The target is a ComGF family competence protein from Erysipelothrix sp. HDW6A: MTSLLLLSNSLLKVMLNTQVPTISQEELFKVQLLQSLSRASNIMYEDNEISYNYNNDVFVIKQHKSRIIREPGYEILLEGVLSFTANTNFVRVCAKDGCFEIE

The starting binder is an antibody Fv: VH: QVHLEESGGGLVKPGGSLRLSCVASGFTDDNYYSSWIRQAPGKGLEWLSYIYQNINYISNADSMKGRFTISRDNARSSLYLQVHSLRVEDTAVYYCARRRRPNTPTSKPKHHWGQGTLVTVSS VL: QSALTQPPSASGTPGQRVTISCSGSSSNIGDRKVHWYQQLPGTAPKLLIYSDDKRPSGVPDRFSGSRSGTSASLAISGLRSEDEADYYCAAGFSVFKPGVFGTGTKVTVL

Here is the predicted structure of the unmutated complex.
Amino acid sequence: MTSLLLLSNSLLKVMLNTQVPTISQEELFKVQLLQSLSRASNIMYEDNEISYNYNNDVFVIKQHKSRIIREPGYEILLEGVLSFTANTNFVRVCAKDGCFEIE
Amino acid sequence: QVHLEESGGGLVKPGGSLRLSCVASGFTDDNYYSSWIRQAPGKGLEWLSYIYQNINYISNADSMKGRFTISRDNARSSLYLQVHSLRVEDTAVYYCARRRRPNTPTSKPKHHWGQGTLVTVSS
Amino acid sequence: QSALTQPPSASGTPGQRVTISCSGSSSNIGDRKVHWYQQLPGTAPKLLIYSDDKRPSGVPDRFSGSRSGTSASLAISGLRSEDEADYYCAAGFSVFKPGVFGTGTKVTVL
């Protein structure tokens, strides 16, 4: 957990200091997802939805229309989504330009 | 072979209370959502409550708020529904059900229902 | 939360196709998977169709389902006398949105 978080923070600091390239929305989503799950407990997958506990609260990450969102509320994690597949083996996101996976 | 057995129904006067039980057998893991559903005579199915065991989440129908207490005893593989302040309109067959969630791309959901226990609320 | 709307009855002769509609809203059918349950007289319901259009093992392929927009449909092809039962649609629940049943349809084989 700590090592993954530290690596993500270091990458973000480098990109903020360069003022040239920015993190793609896909890379930002990957980092946010991995950070969320690394701090979570009781992670569960159903119908391409990810549910978990963090600090005794319950959260769900799922596709709604062309977005990946987090509940409760409506926190948009990624836009331009055609499909979101999530299970114990992988998370796959497909957009107009192609697909990517997270193990 | 999996099985769900409801019990605790019977005849009760309005204002009374009952504790319904559901004993599960033959299940090999805890990757199930457990729920209570009822069906009044000649009527349709009505969702009452469910437990998402894996994330410790319980949801209750608004119509049963304040009169239901759901609990479980993992050592006895049992789910309970305590209903207080019973009314004539609570007369129904009460079912417990389990739904196994698919957790791999090839998993299929499995839904299991008990045979139900009749609660009759009458003066 | 209101029940999903189904016709109270449907009928056909053996061999016919019977279709049962299930109407909801964007917050249930429009947003969640639909399941169908068959309840034979005097028995508990059993799963007939899951995730809009998929059949569990043991369910004949003459049962089919579909979902579009805020509506779902169950079709029974080649109607048989043993299909006489009550049929319920249900919008699958998510953690924060409890499941909801349809009002039920009694299918009669003439």

The site spans target strand residues, including Met44 to Glu46, Ser51 to Asn53 and Val58 to Val60, and loop residues such as Asn42 and Thr88. Numbering runs sequentially along each chain, without an antibody scheme. All structures and outcomes here are computed, and none has been confirmed by experiment.

## Heavy-chain 33 and 52

Does the heavy-chain Tyr33→Phe + Tyr52→Gly variant hold the target more tightly? These tyrosines lie in CDR-H1 and CDR-H2, with unknown contacts because the starting design has no reliable placement.

Seemingly not; its predicted grip loosens. Removing a hydroxyl and an entire ring leaves the placement uncertain, so no contact explains the decline.

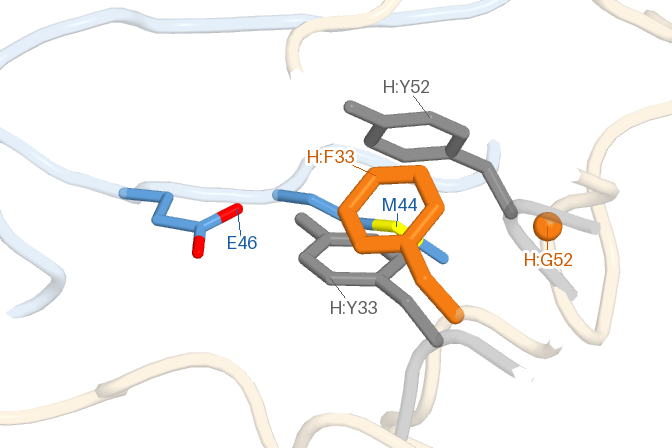
Heavy-chain Tyr33→Phe + Tyr52→Gly with target Met44 and Glu46, showing old side chains in gray, new ones in orange and target residues in blue. Only one of the repeated predictions is pictured each time, with dashes for its possible hydrogen bonds; only those that persist from model to model count as bonds in the text.

## Heavy-chain 54 and 101

Could heavy-chain Asn54→Met + Arg101→Asn boost affinity? Neither original residue, in CDR-H2 and CDR-H3 respectively, has a known partner.

No, it likely reduces predicted binding. This variant also fails to settle on the target, leaving the cause unclear and the starting design as the current lead.

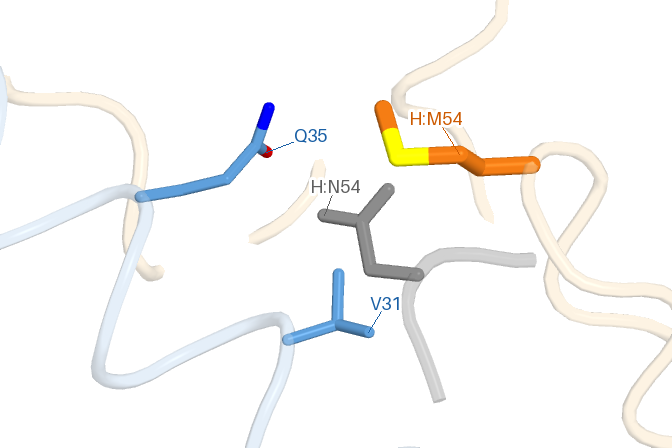
Heavy-chain Asn54→Met with target Val31 and Gln35, the old binder laid onto the new pose.

## Heavy-chain 55 and 101

Might the heavy-chain Ile55→Leu + Arg101→Pro variant be expected to bind more poorly? Ile55 in CDR-H2 and Arg101 in CDR-H3 have no established contacts.

No; it is predicted to bind better and becomes the current lead. A defined pose emerges: heavy-chain Leu55 rests against target Met44, Ser51, Tyr52 and Val58, and its backbone hydrogen-bonds to target Asn53. Heavy-chain Pro101 lies against target Glu46. Leucine's different branching may fit the strands, while proline may stiffen CDR-H3; either could be responsible.

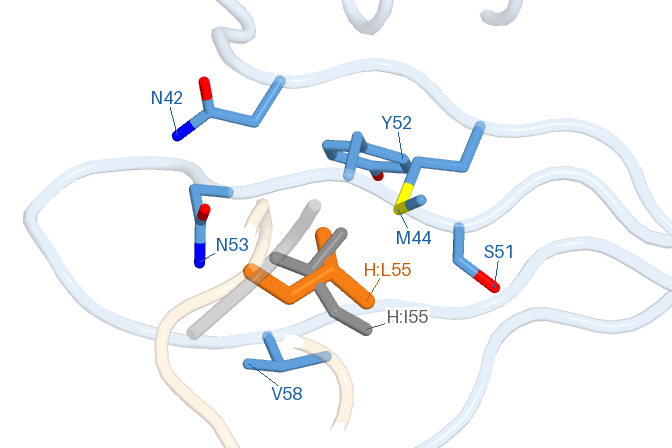
Heavy-chain Ile55→Leu with target Asn42, Met44, Ser51, Tyr52, Asn53 and Val58.

## Heavy-chain 33 and light-chain 94

What happens to binding with heavy-chain Tyr33→Asn + light-chain Ser94→Asn? The tyrosine leans on target Met44, and the serine, in CDR-L3, grazes target Glu49 and Lys62.

Predicted binding stays about level, so neither mutation is kept. Light-chain Asn94 hydrogen-bonds to target Glu71, and heavy-chain Tyr52 picks up target Met44. However, heavy-chain Asn33 only brushes the target, and heavy-chain Leu55 loses target Asn53 and Val58. The gains and losses plausibly cancel.

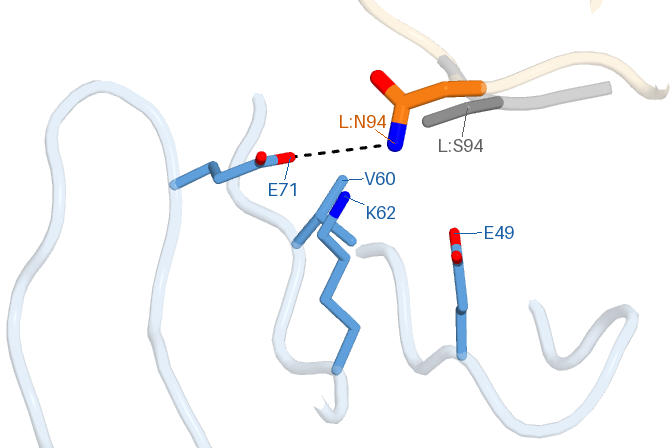
Light-chain Ser94→Asn with target Glu49, Val60, Lys62 and Glu71.

## Heavy-chain 55 and 102

May I ask whether heavy-chain Leu55→Met + Pro102→Val is bad news for binding? The leucine covers target Met44, Ser51, Tyr52 and Val58, while the CDR-H3 proline hardly reaches target Tyr45.

No, the prediction is good news, and this becomes the current lead. Flexible heavy-chain Met55 lies along target Ser51 to Asn53 and Val58, preserving the backbone bond to Asn53. Heavy-chain Val102 bonds to target Glu46 through its backbone, perhaps using the amide hydrogen that proline lacks. Heavy-chain Tyr33 switches to hydrogen-bonding with that glutamate, as heavy-chain Tyr52 and Pro101 take over target Met44. Together these changes appear to outweigh a lost bond between light-chain Ser51 and target Asp47.

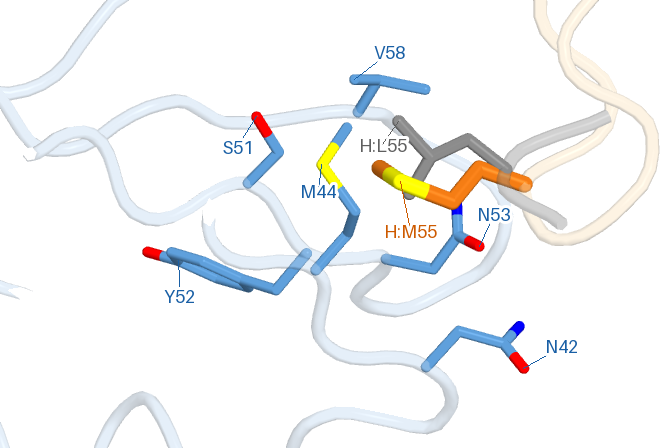
Heavy-chain Leu55→Met with target Asn42, Met44, Ser51, Tyr52, Asn53 and Val58.

## Heavy-chain 55 and light-chain 95

Does the heavy-chain Met55→His + light-chain Val95→Leu variant grip more tightly? The methionine follows target Ser51 to Asn53 and Val58, and the CDR-L3 valine meets target Ser51 and Val60.

Seemingly not; its modelled grip loosens. Heavy-chain His55 reaches target Asn42 and hydrogen-bonds to target Ser51, but loses the backbone bond to target Asn53. Light-chain Leu95 retains only target Val60. A rigid polar ring and a longer branched side chain may fit these neighboring spots less snugly.

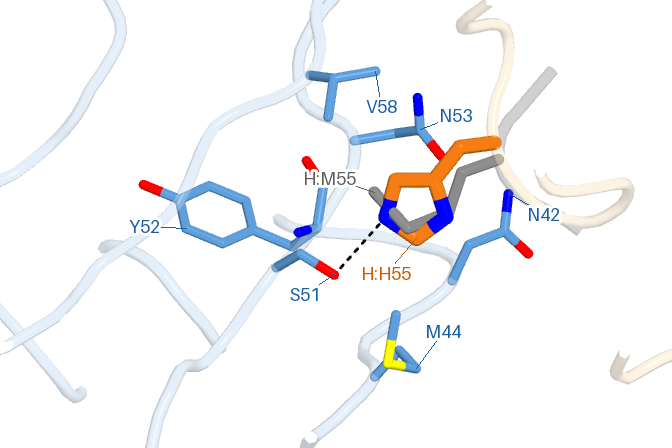
Heavy-chain Met55→His with target Asn42, Met44, Ser51, Tyr52, Asn53 and Val58.

## Heavy-chain 103 and light-chain 96

Could heavy-chain Asn103→Phe + light-chain Phe96→Asp raise affinity? The CDR-H3 asparagine touches target Tyr45 and pairs backbones with target Thr88. The CDR-L3 phenylalanine nestles among target Val58, Phe59, Val60, Glu71 and Pro72.

No, predicted binding falls sharply, and the pose becomes unreliable. Aspartate would put a negative charge on a largely hydrophobic patch beside target Glu71, a plausible cause, although the bulky new heavy-chain ring may contribute.

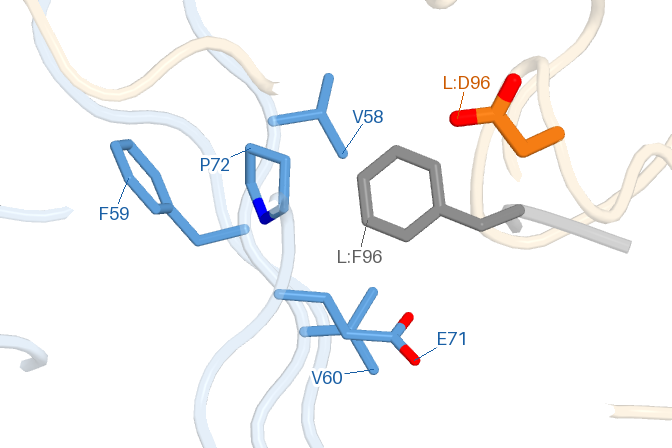
Light-chain Phe96→Asp with target Val58, Phe59, Val60, Glu71 and Pro72.

## Heavy-chain 54 and 104

Might heavy-chain Asn54→Pro + Thr104→Asn be expected to weaken binding? The asparagine's backbone bonds to target Asn42, while the CDR-H3 threonine skims target Asn87 and Thr88.

No; predicted binding improves, making this the current lead. Heavy-chain Pro54 keeps the backbone bond and may steady CDR-H2. Heavy-chain Asn104 adds a hydrogen bond to target Thr88, probably because its amide reaches farther than threonine's hydroxyl.

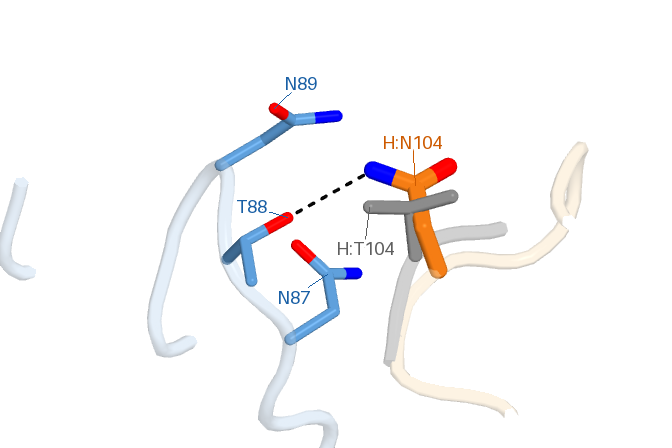
Heavy-chain Thr104→Asn with target Asn87, Thr88 and Asn89.

## Heavy-chain 57 and 103

What happens when the binder carries heavy-chain Tyr57→Trp + Asn103→Met? The CDR-H2 tyrosine sits against target Val58, and the asparagine against target Tyr45 and Thr88.

Predicted binding deteriorates greatly. Both replacements actually touch more of the target: heavy-chain Trp57 spreads over Met44 and Ser51 to Asn53, hydrogen-bonding to the last, and heavy-chain Met103 adds Met44. Yet heavy-chain Tyr33 and Pro54 lose their bonds to target Glu46 and Asn42, and heavy-chain Met55 leaves target Ser51. The larger ring may crowd its neighbors.

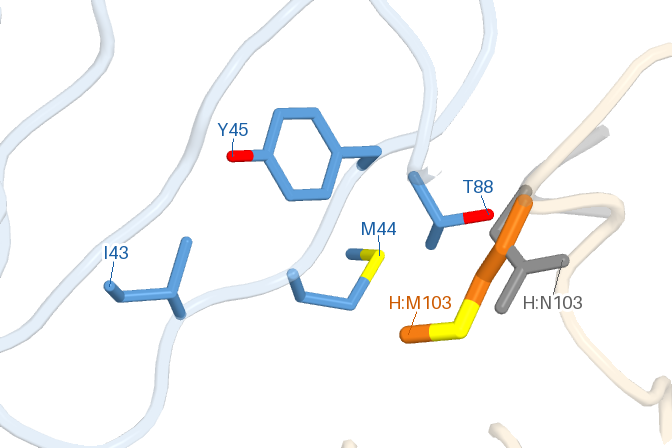
Heavy-chain Asn103→Met with target Ile43, Met44, Tyr45 and Thr88.

## Heavy-chain 33 and 99

Is heavy-chain Tyr33→Phe + Arg99→His bad news for binding? Both original residues engage target Glu46, the tyrosine by a hydrogen bond and the CDR-H3 arginine by a salt bridge.

Yes, the prediction is very bad news, with no dependable pose remaining. Phenylalanine lacks the hydroxyl, and histidine is shorter than arginine and mostly neutral, so the glutamate probably loses both partners at once.

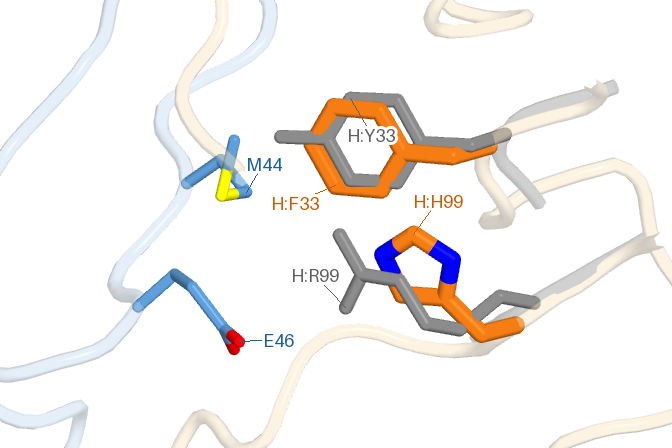
Heavy-chain Tyr33→Phe + Arg99→His with target Met44 and Glu46.

## Heavy-chain 104 and light-chain 33

Does the heavy-chain Asn104→Val + light-chain Lys33→Leu variant hold on more tightly? The asparagine hydrogen-bonds to target Thr88, and the CDR-L1 lysine only grazes target Asp47.

Seemingly not; its computed grip loosens greatly, and the pose shifts. Heavy-chain Val104 merely brushes target Asn87, and heavy-chain Asn103 loses its backbone pairing with target Thr88. Light-chain Leu33 presses against target Asp47 but cannot complement its charge. Both polar spots seem poorly served by hydrophobic side chains.

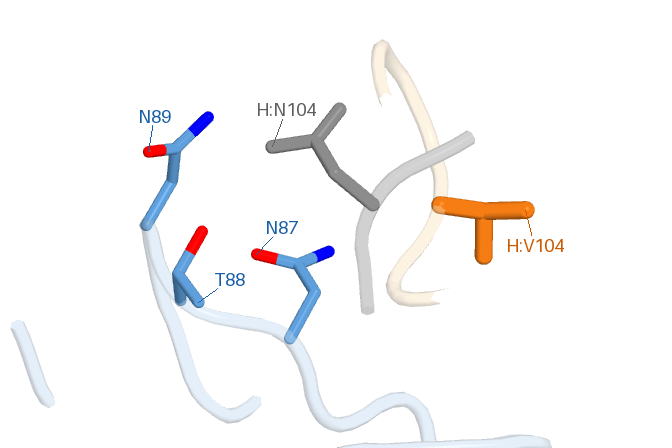
Heavy-chain Asn104→Val with target Asn87, Thr88 and Asn89.

## Heavy-chain 54 and light-chain 97

Could heavy-chain Pro54→Gly + light-chain Lys97→Gly boost affinity? The proline's backbone bonds to target Asn42. The CDR-L3 lysine forms a salt bridge with target Glu49, though near the like charge of target Lys62.

No, predicted binding drops steeply, and the placement becomes uncertain. Losing the salt bridge and loosening both loops probably costs more than relieving the repulsion saves.

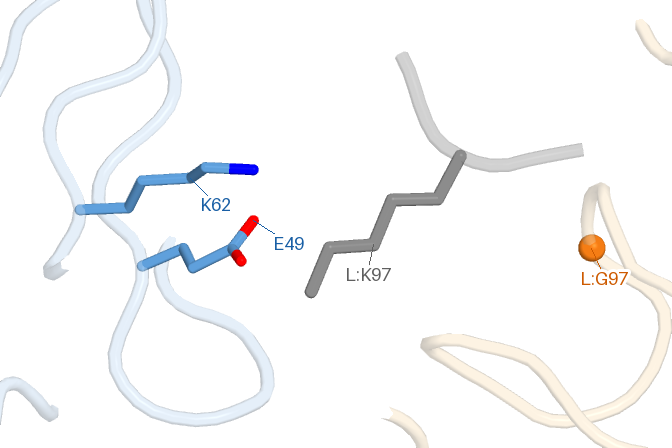
Light-chain Lys97→Gly with target Glu49 and Lys62, the variant laid onto the earlier design's pose.

## Heavy-chain 52 and 54

Might the heavy-chain Tyr52→Leu + Pro54→Ser variant bind more poorly? These CDR-H2 residues contact target Met44 and Asn42, respectively.

Yes, poorer binding is expected. Both contacts survive, and the only loss is light-chain Val95 against target Ser51, so contacts explain little. A smaller hydrophobic surface or a more mobile loop could be responsible.

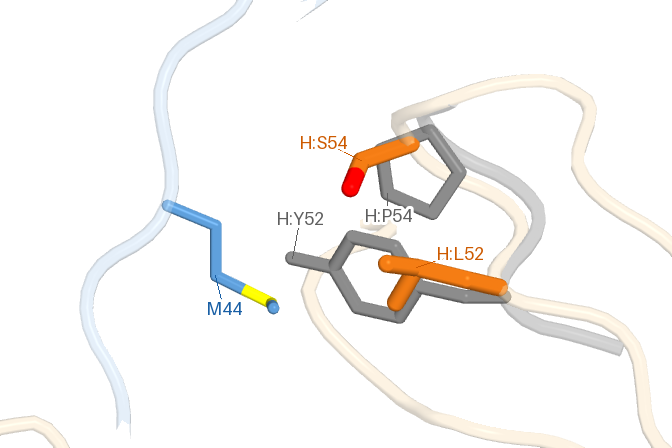
Heavy-chain Tyr52→Leu + Pro54→Ser with target Met44.

## Heavy-chain 33 and 55

What happens to binding with heavy-chain Tyr33→Thr + Met55→Leu? The tyrosine bonds to target Glu46, while the methionine here spans target Met44, Ser51 to Asn53 and Val58.

Predicted binding deteriorates. Heavy-chain Thr33 finds no lasting partner, and heavy-chain Leu55 keeps its backbone bond but misses target Val58. Heavy-chain Pro54 and Asn104 lose their hydrogen bonds, and new CDR-H3 contacts along target Thr88 to Phe90 apparently cannot compensate. The shorter side chains may leave the interface underfilled.

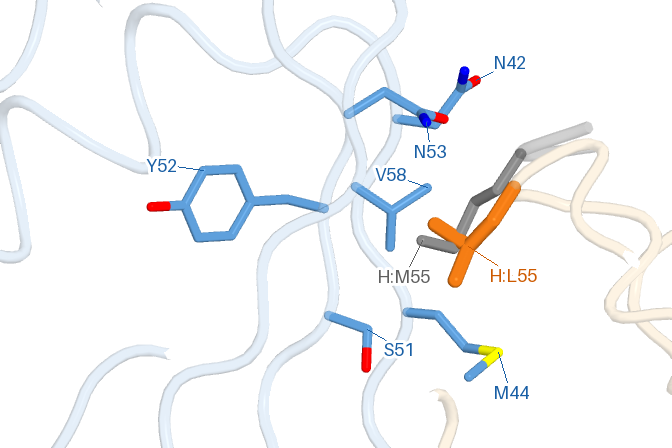
Heavy-chain Met55→Leu with target Asn42, Met44, Ser51, Tyr52, Asn53 and Val58.

## Heavy-chain 103 and light-chain 94

May I ask whether heavy-chain Asn103→Gln + light-chain Ser94→Gly is bad news? The asparagine contacts target Tyr45 and Thr88, and the serine scarcely meets target Glu46 and Glu49.

No, it is good news for predicted binding, and both mutations are kept. Heavy-chain Gln103 preserves the backbone pairing with target Thr88, reaches target Met44 and hydrogen-bonds to the backbone of target Tyr45. It seems to combine length with an amide, which methionine lacks. Light-chain Gly94 makes no stable contact, but light-chain Lys97 is no longer close to target Lys62, which may also help. Heavy-chain Tyr33 trades target Glu46 for Met44, suggesting that its hydrogen bond is dispensable.

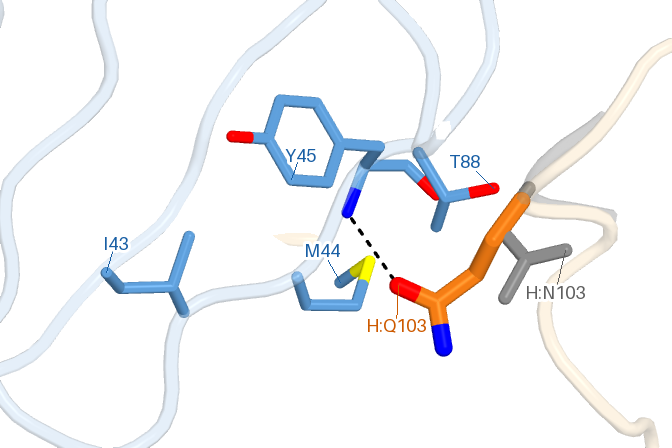
Heavy-chain Asn103→Gln with target Ile43, Met44, Tyr45 and Thr88.

## What the target wants

That variant is the best overall, with a confidently modelled interface and far better predicted binding than the start: VH: QVHLEESGGGLVKPGGSLRLSCVASGFTDDNYYSSWIRQAPGKGLEWLSYIYQPMNYISNADSMKGRFTISRDNARSSLYLQVHSLRVEDTAVYYCARRRPVQNPTSKPKHHWGQGTLVTVSS VL: QSALTQPPSASGTPGQRVTISCSGSSSNIGDRKVHWYQQLPGTAPKLLIYSDDKRPSGVPDRFSGSRSGTSASLAISGLRSEDEADYYCAAGFGVFKPGVFGTGTKVTVL

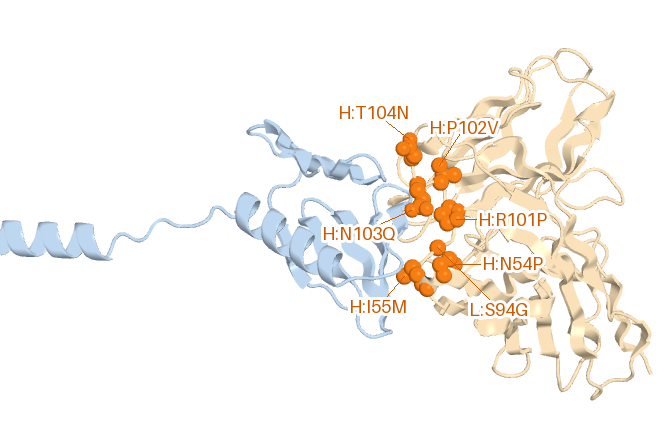
The final complex, with the target pale blue, the binder pale orange and side chains that differ from the start as orange spheres.

Because mutations came in pairs, individual preferences remain inferences. The predictions favor hydrophobic cover on the strands: heavy-chain Tyr33, Tyr52 and Pro101 around target Met44, flexible heavy-chain Met55 along target Ser51 to Asn53, and heavy-chain Tyr57 with light-chain Val95 and aromatic Phe96 over target Val58 to Val60.

They also favor complementary charges, with heavy-chain Arg99 facing target Glu46, light-chain Lys97 facing target Glu49, and light-chain Asp31 facing target Lys62. The target's Thr88 loop appears to suit the amides of heavy-chain Gln103 and Asn104, while heavy-chain Pro54 and Val102 supply backbone bonds to target Asn42 and Glu46.

The predictions argue against removing salt bridges, placing charge on the hydrophobic patch, replacing the CDR-H3 amides with hydrophobic groups, or adding bulk that gains contacts at the expense of existing hydrogen bonds.